# Fitting a minibinder to a helix-turn-helix regulator

The surface covered by the binder spans helices, strands and loops of a helix-turn-helix transcriptional regulator from Thioalkalivibrio. It mixes arginines, lysines and glutamates with aromatic and aliphatic side chains. All structures and binding effects described here are computed, and none is measured.

Target sequence: MPDNVQDPVYLSERDIARRYGVHPKTPWYWLKSSDFPEPVRLGPRCTRWRLEDLQAWEARRAGGTE

Starting binder, 92 residues: SPSPESIEIAKKIAEKLREIIEMIEAGKSVEEYEDLMDELYDIVYKLEDPPEFDEYFDYLEDLGYLLPKGAPPEELKEVLKEYLEEVEEDLQ

Co-folded model of the target and the binder:
Amino acid sequence: MPDNVQDPVYLSERDIARRYGVHPKTPWYWLKSSDFPEPVRLGPRCTRWRLEDLQAWEARRAGGTE
Amino acid sequence: SPSPESIEIAKKIAEKLREIIEMIEAGKSVEEYEDLMDELYDIVYKLEDPPEFDEYFDYLEDLGYLLPKGAPPEELKEVLKEYLEEVEEDLQ
């Protein structure tokens, strides 16, 4: 695995907004309208996206349209 | 300590939370309060992003997970009431 501690395994919506250059609302829209990965509820007030799932989704989208 | 601007935003968050809780208690459907959830979201994102408001964003993420999954109204209400308690404590 990379030694970059700035790539969390679990991303908040603010982390996703920074990753893709989009509004923080956008991941919730993508959940409704595409195959964007569902987040995991790790506990109360801790709902996050797995980095591995985001990377798989990015790979599926490479070279295509959303 | 929050700025006067952040206090004003927190008051609006509390008002919106109460409004959504009341609609759920009245038996309104998700379609009837979904716009209020979007408004809540927009209000919270007017806060600057200092550590003292991190929990406000965590609550939004919880609601964003639960709402599309069709969580029972009682579960949504529980999260909203905990959120409201947090905000009201900050306003004291």
């Amino acid at each position: 695995m990379p030694d970059n501690v700035q790539d969390p395994v679990y991303l908040s919506e603010r982390d996703i907004a920074r990753r893709y250059g989009v509004h923080p609302k956008t991941p919730w829209y993508w959940l409704k309208s595409s195959d964007f990965p569902e987040p995991v509820r790790l506990g109360p007030r801790c709902t996050r996206w797995r980095l591995e799932d985001l990377q798989a989704w990015e790979a599926r989208r490479a070279g295509g349209t959303e | 300590s929050p700025s006067p601007e952040s206090i004003e935003i927190a008051k609006k968050i509390a008002e919106k939370l109460r409004e959504i809780i009341e609609m759920i208690e009245a038996g309104k459907s998700v379609e009837e309060y979904e716009d209020l959830m979007d408004e809540l979201y927009d209000i919270v994102y007017k806060l600057e992003d200092p550590p003292e408001f991190d929990e406000y964003f965590d609550y939004l993420e919880d609601l964003g997970y639960l709402l599309p999954k069709g969580a029972p109204p009682e579960e949504l209400k529980e999260v909203l009431k905990e959120y409201l308690e947090e905000v009201e404590e900050d306003l004291q």

Every mutation is in the binder. Each mutant is made from, and compared with, the baseline, meaning the best design so far.

## 1. Glu34Asn+Tyr41Leu

Problem: What does Glu34Asn+Tyr41Leu do by removing a charge and an aromatic ring from helix 2?

Solution: The pair is predicted to impair binding. Neither the starting design nor the mutant is placed reliably on the target, so contacts cannot say why.

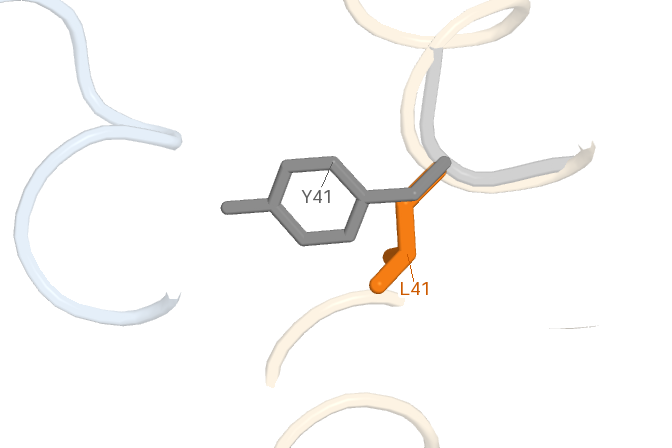
Tyr41Leu, with the old binder overlaid on the new pose, the old side chain gray and the new orange; target residues, otherwise blue, are too distant to draw. The close-ups each come from a single predicted structure, whose polar contacts are dashed; the description keeps to bonds found in a majority of the models.

## 2. Asp58Trp+Tyr65Thr

Problem: How does Asp58Trp+Tyr65Thr fare, adding one ring to helix 3 and removing another?

Solution: This mutant is less likely to bind, by the model. Its placement is uncertain, and neither mutation can be blamed alone.

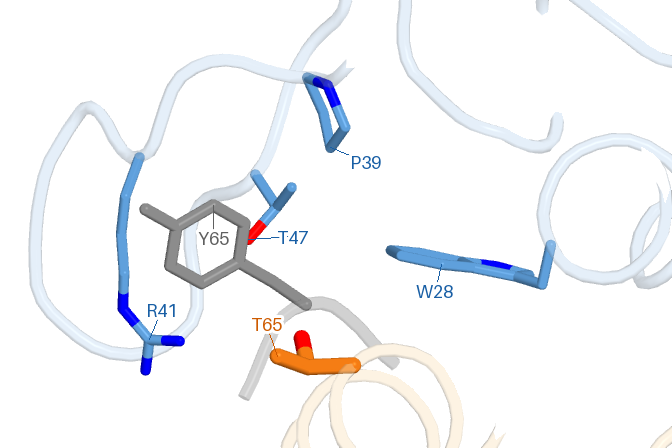
Tyr65Thr beside target Trp28, Pro39, Arg41 and Thr47.

## 3. Glu75Gln

Problem: Does neutralizing an acid in helix 4 with Glu75Gln matter?

Solution: Predicted binding is about the same, with no dependable contacts to interpret.

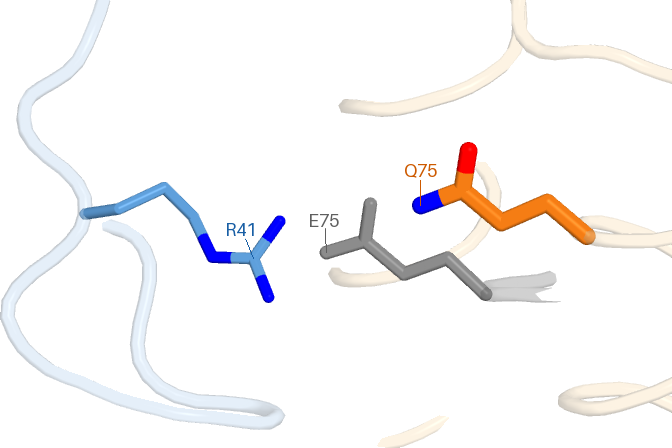
Glu75Gln beside target Arg41.

## 4. Asp42Gln

Problem: What about Asp42Gln, which replaces a helix 2 acid with a longer, neutral amide?

Solution: It is expected to hurt. Losing negative charge may be costly against a target rich in basic residues, but no reliable structure confirms this.

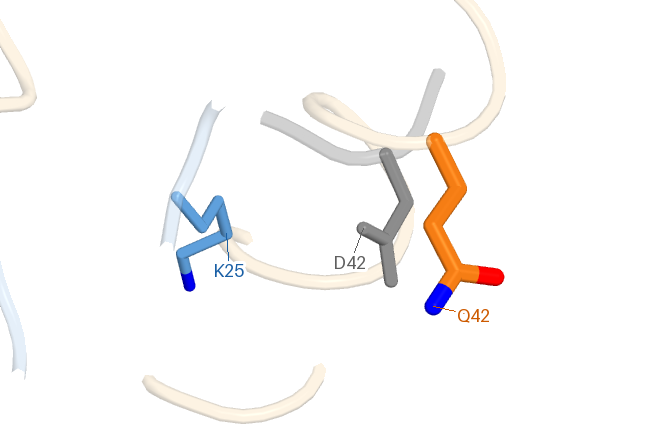
Asp42Gln with target Lys25.

## 5. Phe57Trp

Problem: What comes of enlarging a helix 3 ring with Phe57Trp?

Solution: The score hardly moves, and the binder's position remains unresolved.

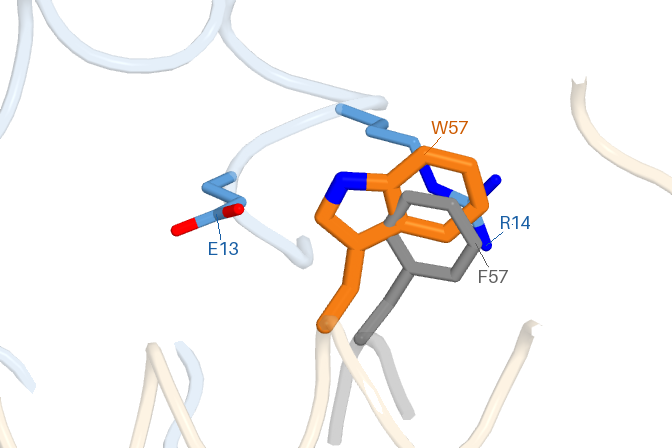
Phe57Trp near target Glu13 and Arg14.

## 6. Asp49Asn

Problem: Asp49Asn keeps a loop residue's shape but removes its charge. What follows?

Solution: The mutant is about as likely to bind, by the model. Its contacts are uncertain, but removing an acid evidently need not carry a penalty.

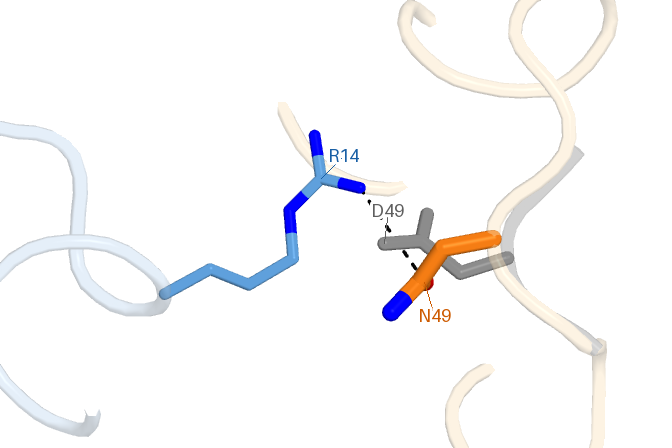
Asp49Asn beside target Arg14.

## 7. Glu34Asp+Leu66Glu

Problem: How does Glu34Asp+Leu66Glu do, shortening an acid in helix 2 and adding one to helix 3?

Solution: It is inferior by the score. Losing a hydrophobic leucine could be the cost, though the mutations are not separated and the docking is unreliable.

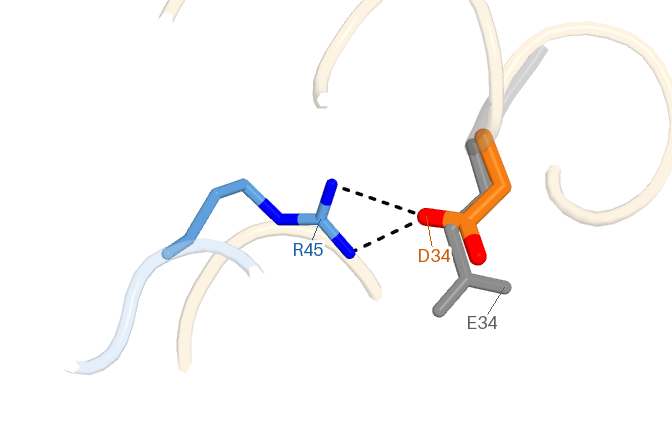
Glu34Asp near target Arg45, with the old binder overlaid on the new pose.

## 8. Phe57Tyr

Problem: Does adding a hydroxyl in helix 3 through Phe57Tyr change anything?

Solution: Predicted binding stays level. Like tryptophan here, tyrosine leaves the binder without a settled position.

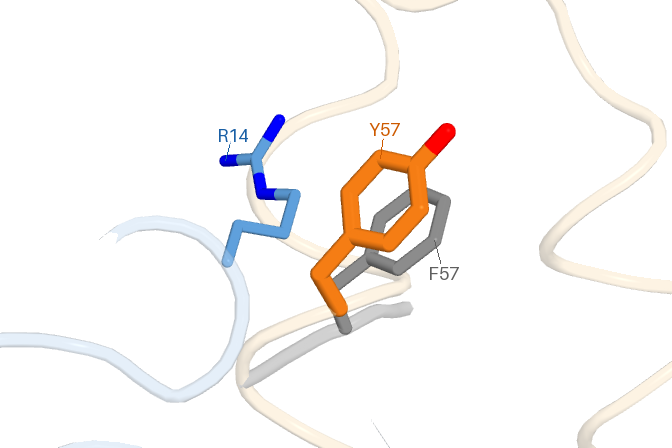
Phe57Tyr with target Arg14.

## 9. Glu34Ile+Asp58Glu

Problem: What happens when Glu34Ile+Asp58Glu puts a branched hydrophobe in helix 2 and lengthens an acid in helix 3?

Solution: The combination is expected to hurt, for reasons the uncertain structure cannot reveal. The starting design remains the baseline.

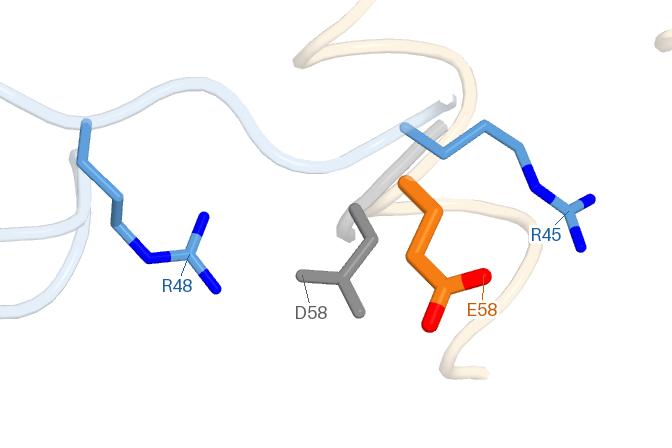
Asp58Glu beside target Arg45 and Arg48.

## 10. Glu61Ser+Gly64Ala

Problem: Glu61Ser+Gly64Ala swaps an acid for a small hydroxyl side chain and adds a methyl group, both in helix 3. What is the effect?

Solution: The pair is predicted to improve binding and becomes the baseline. The binder now has a credible placement, with Ser61 hydrogen bonding to target Glu13 and Ala64 resting against target Trp28.

Serine plausibly replaces repulsion between two glutamates with a favorable bond. Alanine offers the tryptophan ring a little nonpolar surface and generally steadies a helix better than glycine. Either mutation, or both, could account for the gain.

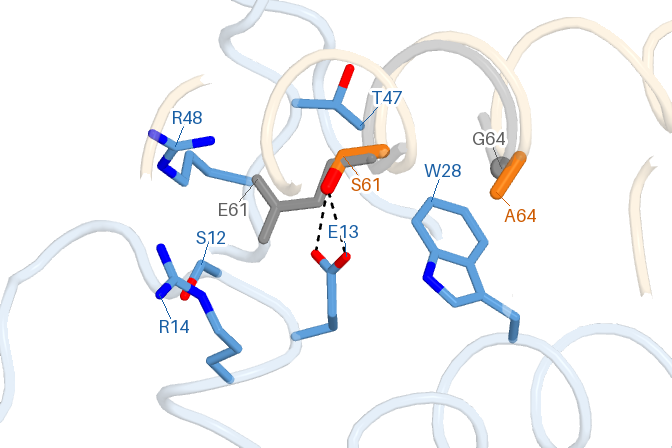
Glu61Ser+Gly64Ala among target residues including Glu13, Trp28 and Arg48.

## 11. Pro68Val

Problem: What does Pro68Val do, farther along helix 3?

Solution: The mutant is far more likely to bind, by the model, and Val68 joins Ser61 and Ala64 in the baseline. Proline makes no consistent target contact, whereas valine nestles against target Trp28, Leu31 and Lys32. Its branched hydrocarbon probably suits the patch formed by the ring, the leucine and the lysine's nonpolar stem. Removing proline may also relax the helix.

Elsewhere, binder Tyr41 gains a hydrogen bond to target Glu13 and packing against Glu13 and Lys25. Binder Tyr45, Tyr65 and Leu66 lose contact with target His23, Thr47 and Arg41, respectively, suggesting that the whole interface settles differently.

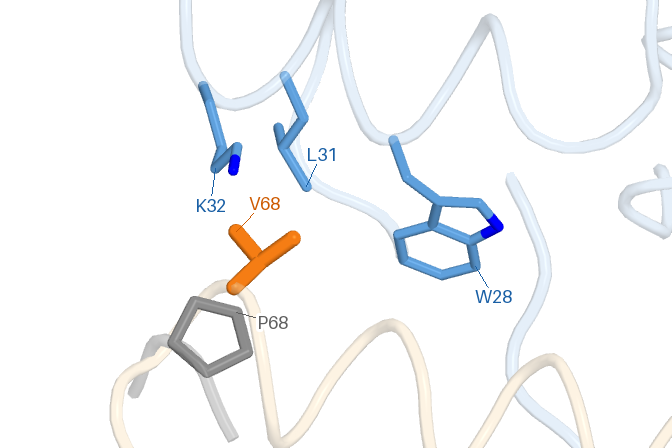
Pro68Val with target Trp28, Leu31 and Lys32.

## 12. Tyr41His

Problem: How does a smaller polar ring in helix 2, from Tyr41His, compare?

Solution: It is about equal by the score, so the baseline keeps tyrosine. Tyr41 hydrogen bonds to target Glu13 and Trp28 and lies against Glu13 and Lys25. Histidine retains only the Glu13 bond and the Lys25 packing.

New contacts may compensate: binder Asp38 makes a backbone hydrogen bond with target Lys25, while binder Ser61 and Tyr65 touch target Trp28 and Leu31, respectively.

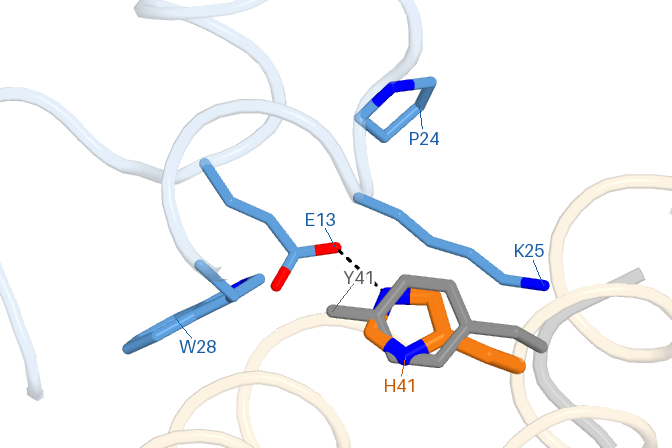
Tyr41His among target Glu13, Pro24, Lys25 and Trp28.

## 13. Pro73Asn

Problem: What does replacing a helix 4 proline through Pro73Asn bring?

Solution: Expected binding is essentially unchanged, and the baseline stands. Neither residue holds a lasting contact with the target.

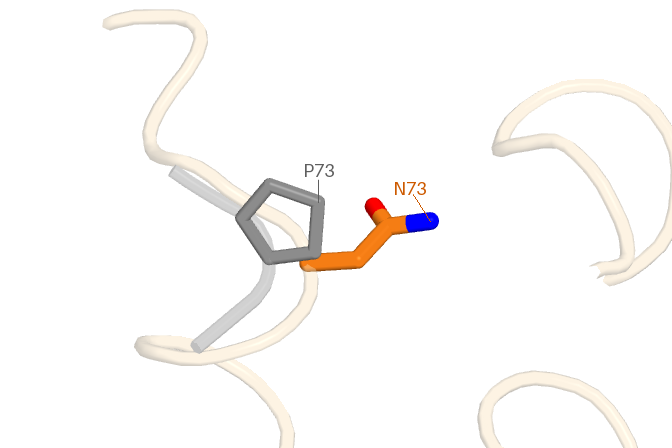
Pro73Asn, with no target residue close enough to draw.

## 14. Glu86Lys

Problem: Does reversing a helix 4 charge with Glu86Lys matter?

Solution: The model sees little difference, so the mutation is not kept. Neither side chain steadily engages the target, which probably explains the tolerance.

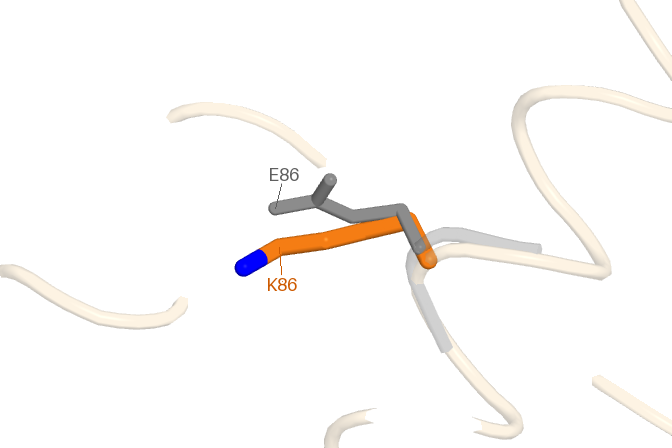
Glu86Lys, with no target residue within drawing range.

## 15. Tyr41Val

Problem: What if Tyr41Val places a short hydrophobic side chain in helix 2?

Solution: It is predicted to impair binding severely and is dropped. Valine still touches target Lys25 but loses both hydrogen bonds and the Glu13 packing. A regained contact between binder Tyr65 and target Thr47 does not offset this. Since histidine is tolerated, a ring that can hydrogen bond to target Glu13 seems to be what counts.

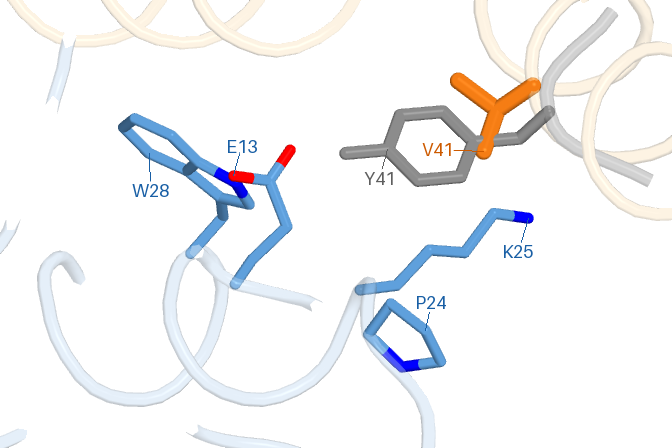
Tyr41Val among target Glu13, Pro24, Lys25 and Trp28.

## 16. Leu60His

Problem: How does helix 3 respond to a polar ring from Leu60His?

Solution: The mutant is far inferior by the score, and leucine stays. Leu60 only grazes target Glu13, and histidine has no consistent target contact, so direct interactions explain little.

However, binder Tyr41 loses its packing against target Glu13, and binder Asp62 loses its hydrogen bond to target Thr47. Leucine may support the helix arrangement that positions these side chains.

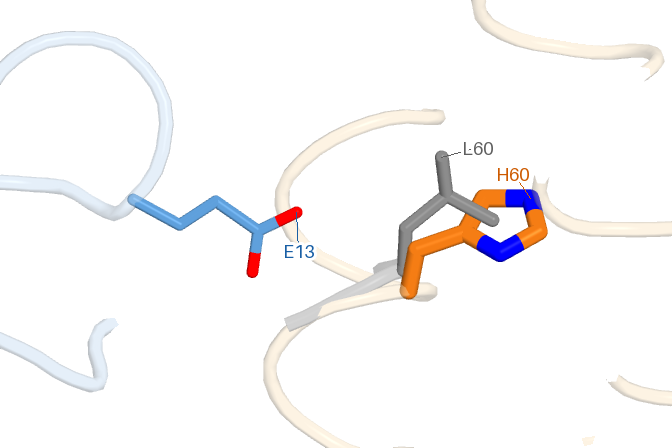
Leu60His near target Glu13.

## 17. Tyr41Phe+Ser61Glu

Problem: What results from Tyr41Phe+Ser61Glu, which removes a hydroxyl in helix 2 and restores the original acid in helix 3?

Solution: The pair is expected to hurt greatly, leaving the baseline in place. Phe41 lacks both of tyrosine's hydrogen bonds and merely brushes target Lys25. Where serine makes its hydrogen bond, Glu61 presses against target Ser12, Glu13 and Trp28, bonds to the Glu13 backbone and forms a salt bridge with Arg48. It also brings its negative charge close to that of Glu13. Binder Tyr45 shifts its packing from target Arg14 to Glu13, His23 and Lys25.

Repulsion and the missing hydroxyl may outweigh the added contacts, though their shares cannot be separated.

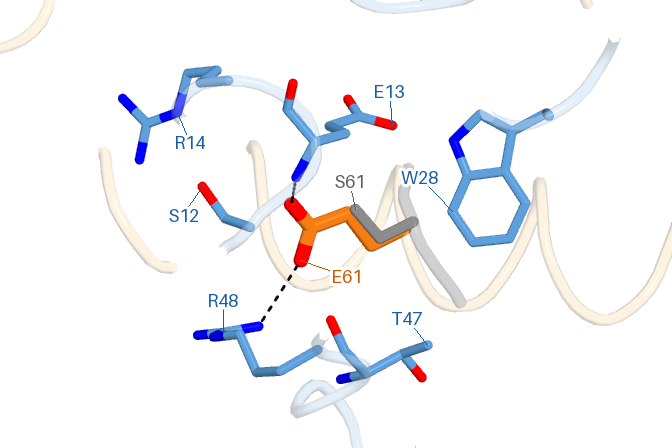
Ser61Glu among target residues including Ser12, Glu13, Trp28 and Arg48.

## What this target wants from a binder

The best design carries Glu61Ser+Gly64Ala+Pro68Val. It is far more likely to bind than the start, by the model, and its interface is confidently predicted.

Final sequence: SPSPESIEIAKKIAEKLREIIEMIEAGKSVEEYEDLMDELYDIVYKLEDPPEFDEYFDYLSDLAYLLVKGAPPEELKEVLKEYLEEVEEDLQ

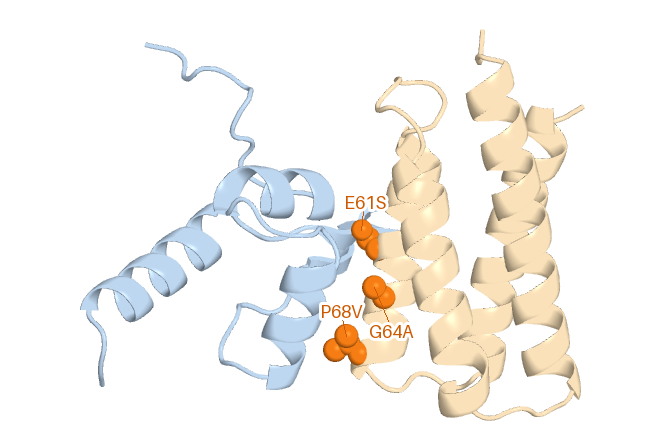
The final complex, with the target pale blue, the binder pale orange and the side chains changed from the start as orange spheres.

The predictions favor nonpolar cover around target Trp28, supplied by binder Ala64, Tyr65 and Val68, with the clearest evidence for valine. Around target Glu13 they favor neutral hydrogen bond donors: binder Tyr41, Tyr45 and a small Ser61. Histidine is a comparable alternative at position 41.

Binder acids meet the target's basic residues in the modelled complex: Asp38 pairs with Lys25, Asp49 and Asp54 with Arg14, Asp58 with Arg48, Asp62 with Arg41 and Arg45, and Glu82 with Arg45. Binder Lys69 pairs with target Glu38, while binder Phe57 and Tyr59 lie against target Arg14 and Arg45, respectively. None of these binder residues is tested by mutation once the placement is reliable.

The predictions also favor keeping leucine at binder position 60 and avoiding proline at 68 and a short hydrophobe at 41. Less certainly, because the evidence comes from paired mutations, they disfavor phenylalanine at 41 and an acid at 61 beside target Glu13.